User: The target is a DUF2795 domain-containing protein from Halobacteria.

Target sequence: MGAITLNELTDRLATLSYPVSLETVDRELGDTTLQLADGETTIGETLELVGTDRFDSENELESELFGALPRNAVGEPYQSEGEG

Starting minibinder: SEAEKYKKKLEKQVETMRDFLKQAEKYEDKIIALQVASSAYLIKKYSKHLEEKDKKKIVKAAIEVAEEMKKKVKDKKNKKEIEEEIKKLKALIA

This is the structural model for those sequences.
């Protein structure tokens, strides 16, 4: 319904003013659903997995979010390991 | 063991790269390049906590996956971006 894809995530992150706090990203985008290849999560849930509370650039925020995305959210990549 | 914690984190990151590779046709070239760049950033950030043997193994595995991800990308700019990230990964274990 109100879901965005990973392609759209990059564009949405570009609209924020950097540096940006984790709290600001969560407030602005936290309720946004991310549609993955075969599953979904929210930006807010993904932010809970990030180890940083401040992002100096879009690249930094993107890297932390992409690294925190639920591994196996779609089920069966190649090996059945799903936590990080 | 803090080193073991980061080793597991980075091993999972390489697996995330492999998952993206399996589904690369579902993503635009710029997103594939971003996944490589994101993975390289995280590996550089956290690999300093690893023993050198583990760091080399993880970085080499990431390079292998990134080379395969590069093959999936047709856009010249995005392909060059992946090449630059591979160079950064190689530099970590030079």
């Amino acid at each position: 319904m109100g879901a965005i894809t990973l392609n759209e995530l990059t564009d949405r992150l570009a609209t924020l003013s950097y540096p940006v706090s984790l709290e600001t990203v969560d407030r602005e985008l936290g309720d946004t659903t991310l549609q993955l290849a075969d599953g979904e999560t929210t930006i807010g849930e993904t932010l809970e997995l990030v180890g940083t509370d401040r992002f100096d650039s879009e690249n930094e925020l993107e890297s932390e979010l992409f690294g925190a995305l639920p591994r196996n959210a779609v089920g069966e990549p190649y090996q059945s390991e799903g936590e990080g | 063991s803090e080193a073991e914690k980061y080793k597991k984190k980075l091993e999972k990151q390489v697996e995330t790269m492999r998952d993206f590779l399996k589904q690369a046709e579902k993503y635009e070239d710029k997103i594939i390049a971003l996944q490589v760049a994101s993975s390289a950033y995280l590996i550089k950030k956290y690999s300093k906590h690893l023993e050198e043997k583990d760091k080399k193994k993880i970085v080499k595995a990431a390079i292998e996956v990134a080379e395969e991800m590069k093959k999936k990308v047709k856009d010249k700019k995005n392909k060059k971006e992946i090449e630059e990230e591979i160079k950064k990964l190689k530099a970590l274990i030079a």

Advisor: All structures and mutation effects here are computed predictions, not measurements.

User: Is the binder's L34K variant likely to gain or lose affinity for the target?

Advisor: It is predicted to gain affinity, and L34K is carried forward. Leu34, in the binder's second helix, rests against the target's Glu62 and Phe66. Lysine keeps both contacts and adds a salt bridge to Glu62 and a hydrogen bond to the target's Thr10. Its long carbon chain and charged tip seem to suit this partly oily, partly acidic patch. Elsewhere, the binder's Asp19 pairs with the target's Arg71, and the binder's Phe20 reaches the target's Leu69 and Val74.

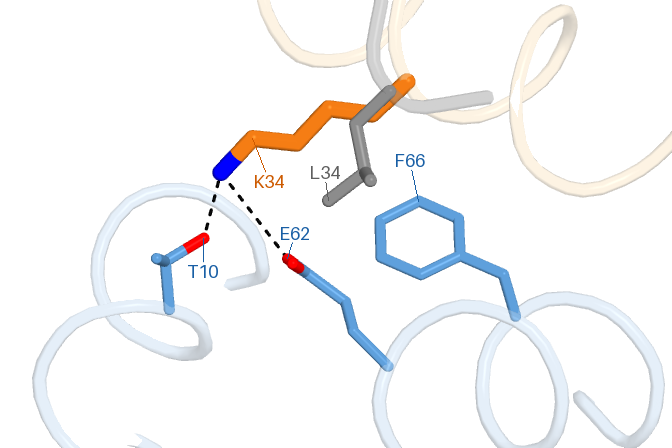
L34K, with the old side chain in gray, the new one in orange, and target residues Thr10, Glu62 and Phe66 in blue. In every panel, a dashed line is a polar contact in that particular model; the text goes by what most predictions agree on, which may be fewer bonds.

User: Is the L42F version a better binder than the best design so far?

Advisor: No, it is predicted to be a far poorer binder, so Leu42 stays. This second-helix leucine lies against the target's Ser63 and Glu64. The variant has no reliable placement on the target, so its contacts cannot explain the loss. One possibility is that phenylalanine is too bulky to fit against the target's helix.

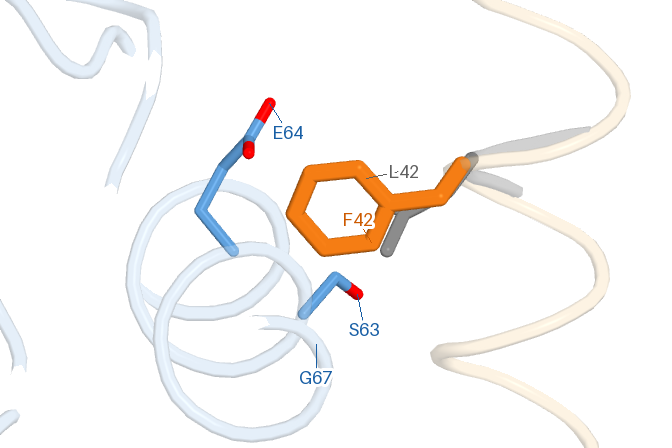
L42F, laid onto the earlier design's pose, with target residues Ser63, Glu64 and Gly67.

User: Which binds more tightly, the Q35A variant or the best design so far?

Advisor: The variant is expected to, and Q35A joins L34K. Glutamine and alanine both touch the target's Phe66 from the second helix, but a methyl group may fit beside that ring more easily than a long polar side chain. The binder's Phe20 also gains contact with Phe66, while its Lys12 meets the target's Arg71 and hydrogen-bonds to the target's backbone at Gly67.

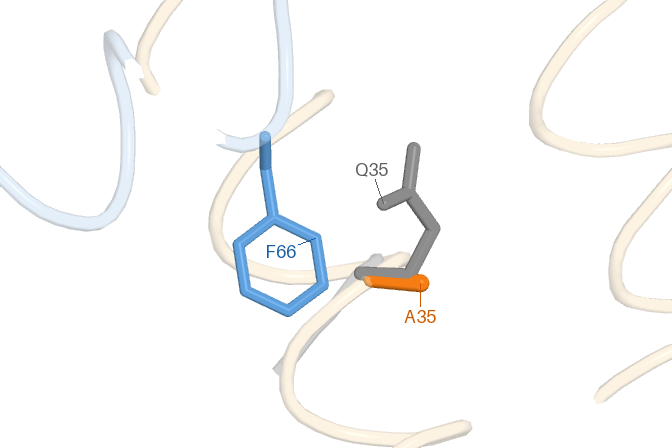
Q35A with the target's Phe66.

User: Say we engineer K34L into the binder. Gain, loss, or no real change in binding?

Advisor: A predicted loss, so Lys34 stays. The restored leucine still touches the target's Glu62 and Phe66 but cannot form the salt bridge, which supports the idea that the charge matters here. Meanwhile, the target's Asn7 switches hydrogen-bond partners on the binder, from Glu28 to Lys30.

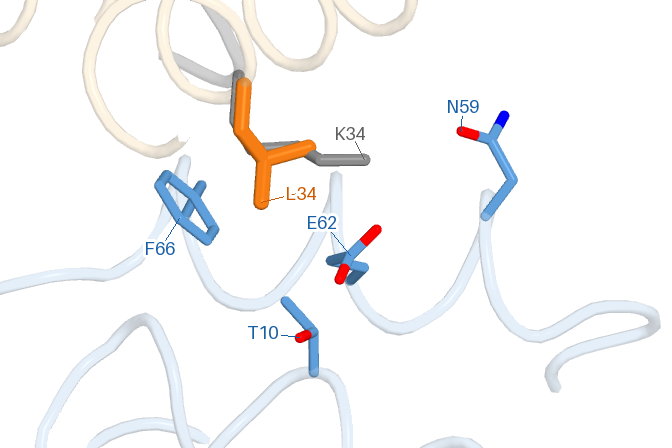
K34L with target residues Thr10, Asn59, Glu62 and Phe66.

User: Is L42H likely to raise or lower affinity?

Advisor: Likely neither; predicted affinity holds, and Leu42 is retained. Histidine trades leucine's packing against the target's Ser63 and Glu64 for a hydrogen bond to Glu64. Other contacts shift both ways: the binder's Ile31 gains the target's Phe66, for example, while the binder's Lys45 loses its salt bridge to the target's Glu60. Histidine may be tolerated where phenylalanine is not because its ring is smaller and polar.

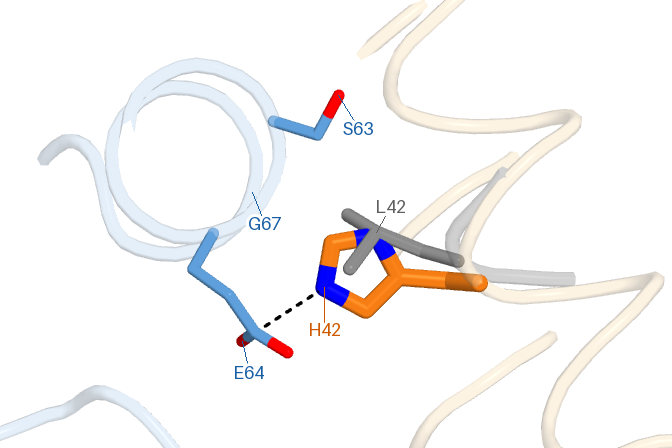
L42H with target residues Ser63, Glu64 and Gly67.

User: Does F20V make a better binder than the best design so far?

Advisor: No, predicted binding is far weaker, and Phe20 stays. From the first helix, its ring spans the target's Leu6, Phe66 and Val74. Valine only grazes Val74, and the binder's Asp19 loses its contact with that residue. Being hydrophobic is apparently not enough: the side chain probably needs the size to cover this patch.

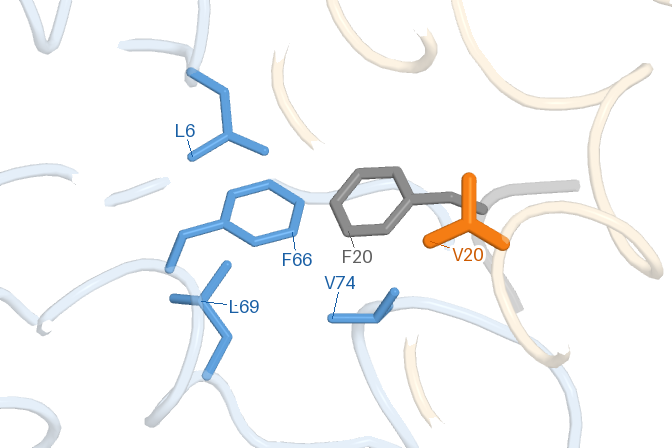
F20V with target residues Leu6, Phe66, Leu69 and Val74.

User: Compare Y41P with the best design so far: which binds more tightly?

Advisor: The best design so far, by a wide predicted margin, so Tyr41 remains. It lies across the target's Glu60 and Ser63, whereas proline hardly reaches Ser63. The binder's Tyr46 also loses its packing against the target's Glu64. Proline lacks the backbone hydrogen-bond donor a helix relies on, so it may distort the second helix as well as removing contact surface.

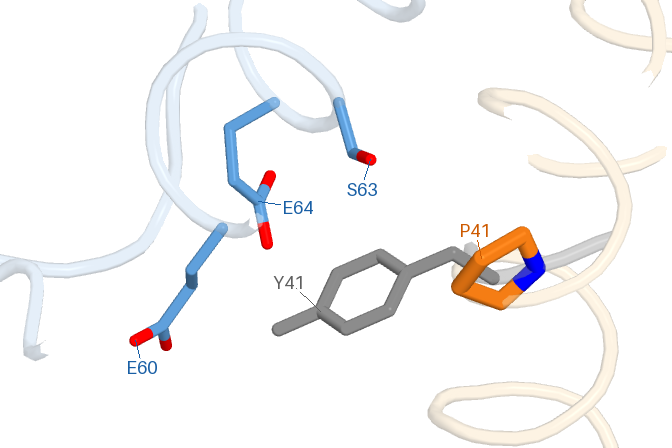
Y41P with target residues Glu60, Ser63 and Glu64.

User: Suppose we introduce E28T. Gain, loss, or no real change?

Advisor: No real change is predicted, and Glu28 stays. This binder loop residue touches the target's Asn7 and hydrogen-bonds to it. Threonine gives up the packing but keeps a hydrogen bond, suggesting that a neutral polar group serves as well as a charged one.

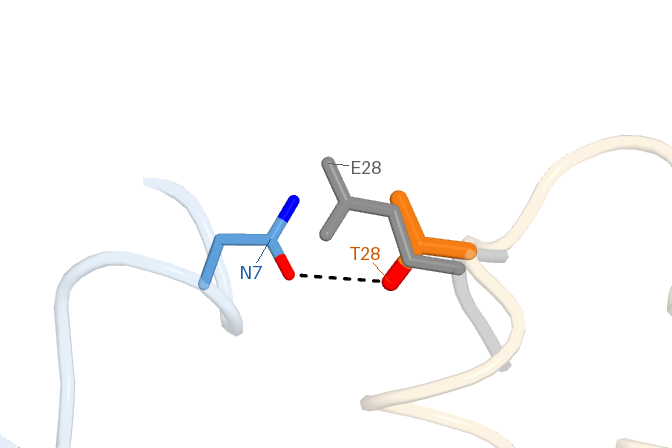
E28T with the target's Asn7.

User: Would the Q23F variant gain or lose affinity?

Advisor: It is expected to lose affinity, so the mutation is dropped. Gln23, in the first helix, touches the target's Gly75. Phenylalanine extends along that target loop to Glu76 and Pro77 too, and the binder's Tyr27 gains the target's Val74, though the binder's Lys12 loses the target's Arg71. The contacts do not clearly explain the loss; an oily ring may be a poor match for this fairly polar loop.

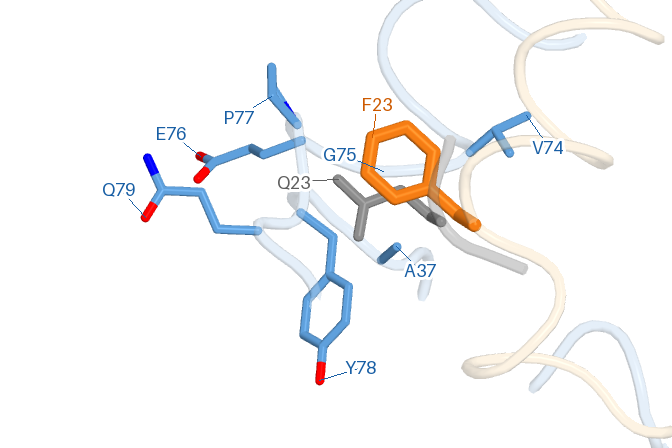
Q23F with the target's Ala37 and its stretch from Val74 to Gln79.

User: Is the Y46H version a better binder than the best design so far?

Advisor: No, it is modelled as a poorer binder, and Tyr46 is kept. This second-helix tyrosine leans on the target's Glu64 and hydrogen-bonds to it. Histidine makes no consistent target contact, probably because it is too short. The hydrogen bond from the binder's Lys12 to the target's Gly67 backbone also disappears.

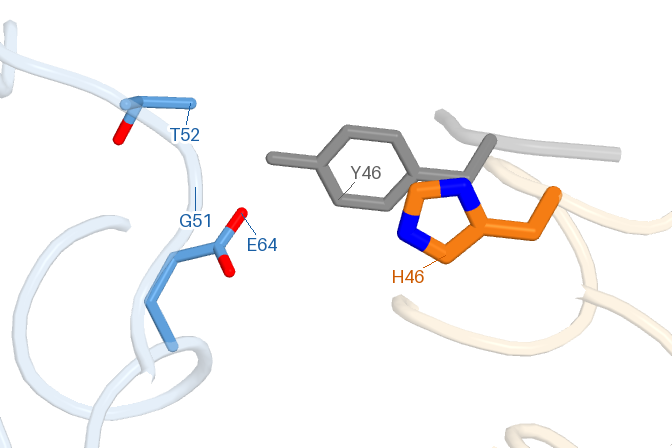
Y46H with target residues Gly51, Thr52 and Glu64.

User: Between D19T and the best design so far, which binds more tightly?

Advisor: Neither; they are predicted to be equivalent, and Asp19 stays. From the first helix, it forms a salt bridge with the target's Arg71 and touches the target's Val74. Threonine instead lies along the target's Val74, Gly75 and Glu76, hydrogen-bonding to Glu76. Arg71 also loses the binder's Lys12 and Glu15 but gains its Thr16. The gains and losses appear to cancel.

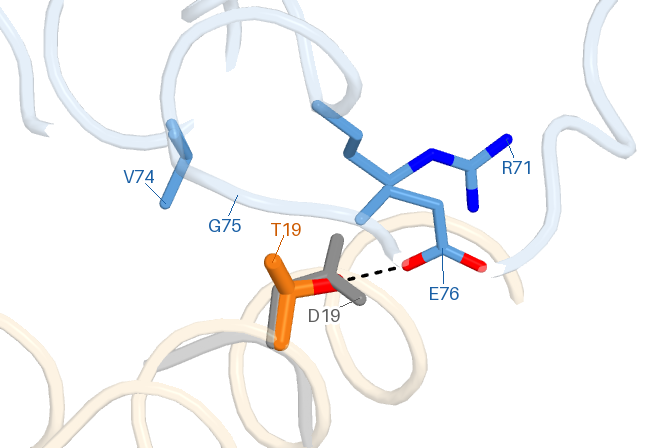
D19T with target residues Arg71, Val74, Gly75 and Glu76.

User: Say we put Y46F into the binder. Gain, loss, or no real change?

Advisor: A computed loss, so Tyr46 stays again. Phenylalanine cannot hydrogen-bond to the target's Glu64 and only brushes it. New contacts from the binder's Ile31 and Lys45 to the target's Phe66 and Thr52, respectively, do not seem to compensate. Together with Y46H, this suggests that the position needs both tyrosine's reach and its hydroxyl.

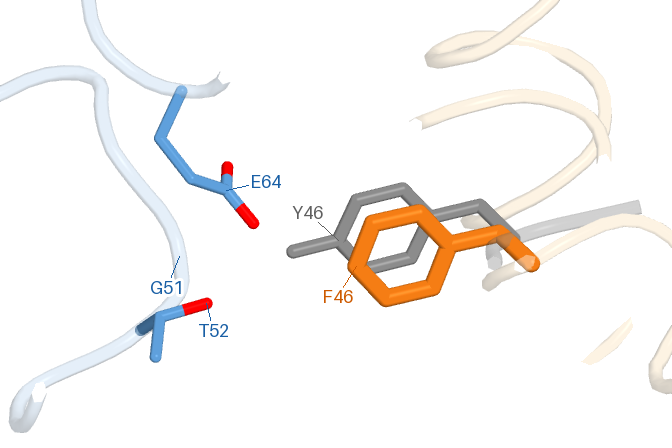
Y46F with target residues Gly51, Thr52 and Glu64.

User: Is the D19V variant likely to gain or lose affinity?

Advisor: Likely neither; affinity is predicted to hold, and Asp19 remains. Valine gives up the salt bridge but nestles against the target's Arg71, Val74 and Gly75. As with threonine, the binder's Thr16 gains Arg71 and its Tyr27 gains Val74. Both variants imply that packing can stand in for the charge here.

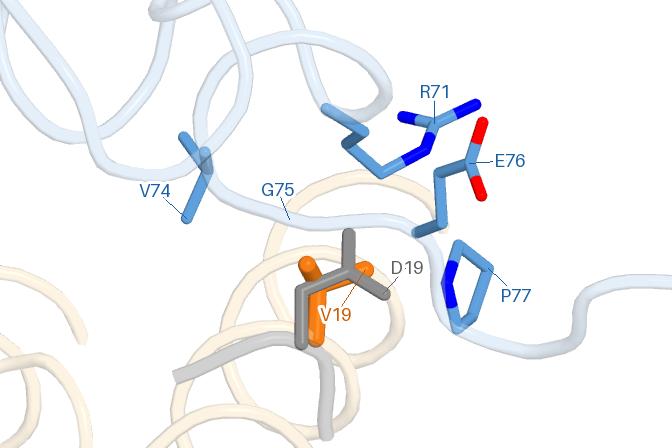
D19V with the target's Arg71 and its stretch from Val74 to Pro77.

User: Does S38A make a better binder than the best design so far?

Advisor: Yes, it is predicted to bind better, and S38A joins L34K/Q35A. Serine and alanine both sit against the target's Ser63 and Phe66 from the second helix, so the contacts alone do not explain the gain. Alanine favors helices and avoids burying a hydroxyl beside an aromatic ring; either could contribute.

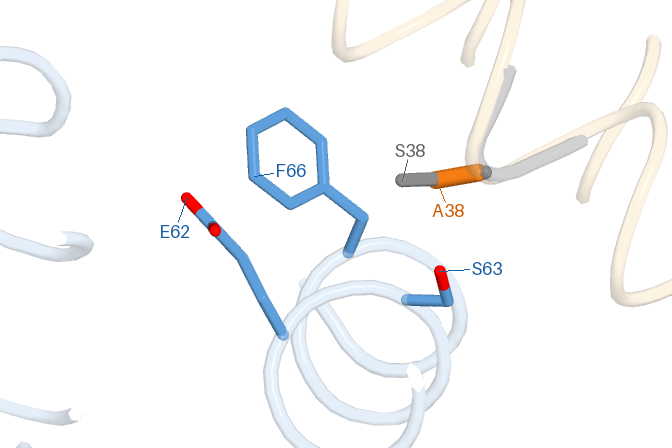
S38A with target residues Glu62, Ser63 and Phe66.

User: Compare K30S with the best design so far: which holds the target more tightly?

Advisor: Neither; they look equivalent in the predictions, so Lys30 stays. It touches the target's Asn7 from early in the second helix, while serine has no lasting contact with the target. That interaction seems to contribute little.

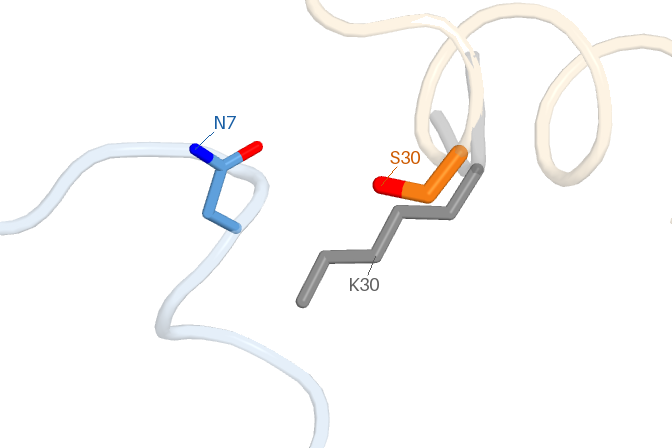
K30S with the target's Asn7.

User: Suppose we make Y41F. Gain, loss, or no real change?

Advisor: No real change is expected, and Tyr41 is retained. Both rings lie against the target's Glu60 and Ser63. Unlike at binder position 46, the hydroxyl appears dispensable.

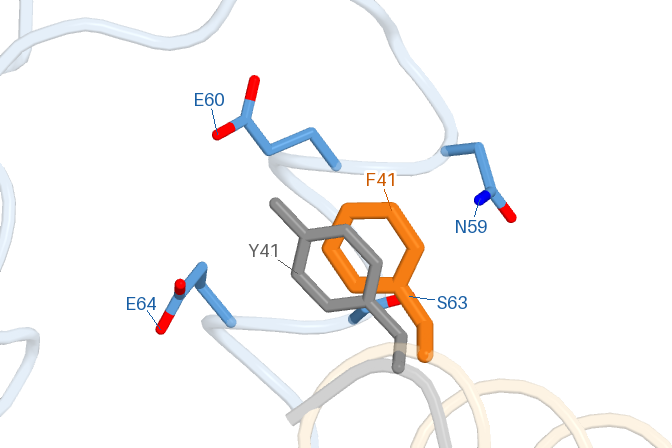
Y41F with target residues Asn59, Glu60, Ser63 and Glu64.

User: Is Q13S likely to raise or lower affinity?

Advisor: It is predicted to raise affinity, and Q13S is kept. Gln13, in the first helix, only skims the target's Phe66 and Gly67, and serine makes no stable target contact. However, the binder's Lys9 gains a hydrogen bond to the target's Val50 backbone. The binder's Lys12 also moves its hydrogen bond along the target's backbone from Gly67 to Ala68, and settles against Ala68. The benefit may be indirect, with a smaller side chain letting its neighbors sit better.

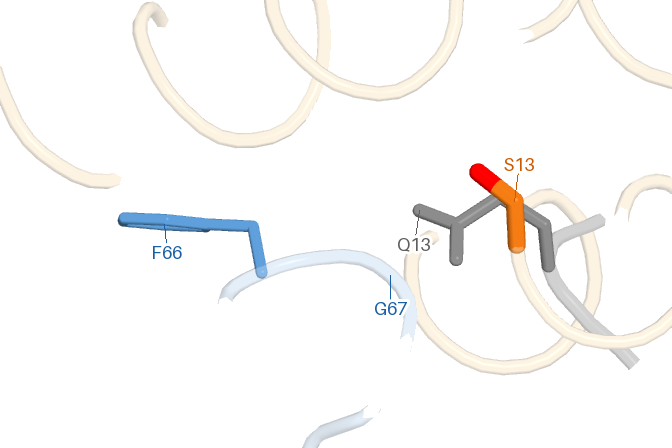
Q13S with target residues Phe66 and Gly67.

User: Which design is best overall?

Advisor: The Q13S/L34K/Q35A/S38A variant, which has a confidently modelled interface and is predicted to bind far better than the starting design.

Final sequence: SEAEKYKKKLEKSVETMRDFLKQAEKYEDKIIAKAVAASAYLIKKYSKHLEEKDKKKIVKAAIEVAEEMKKKVKDKKNKKEIEEEIKKLKALIA

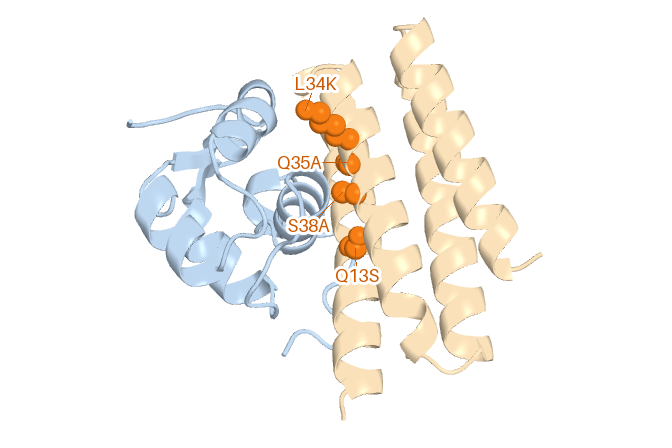
The final complex, with the target in pale blue, the binder in pale orange and the Q13S/L34K/Q35A/S38A side chains as orange spheres.

User: What does this target want from a binder?

Advisor: The predictions favor a large hydrophobic side chain, phenylalanine, at binder position 20 to cover the target's Leu6, Phe66, Leu69 and Val74. They favor small residues nearby: alanine at binder positions 35 and 38, facing Phe66, and serine at 13.

Along the target's acidic helix, they favor the binder's Lys34 pairing with Glu62 and its Tyr46 hydrogen-bonding to Glu64. Binder position 41 accepts tyrosine or phenylalanine, and 42 accepts leucine or histidine. Positions 19, 28 and 30 tolerate the substitutions tried, without benefit.

On the binder, the predictions argue most strongly against valine at 20, proline at 41 and phenylalanine at 42. They also disfavor phenylalanine at 23, a return to leucine at 34, and giving up tyrosine's hydroxyl or reach at 46.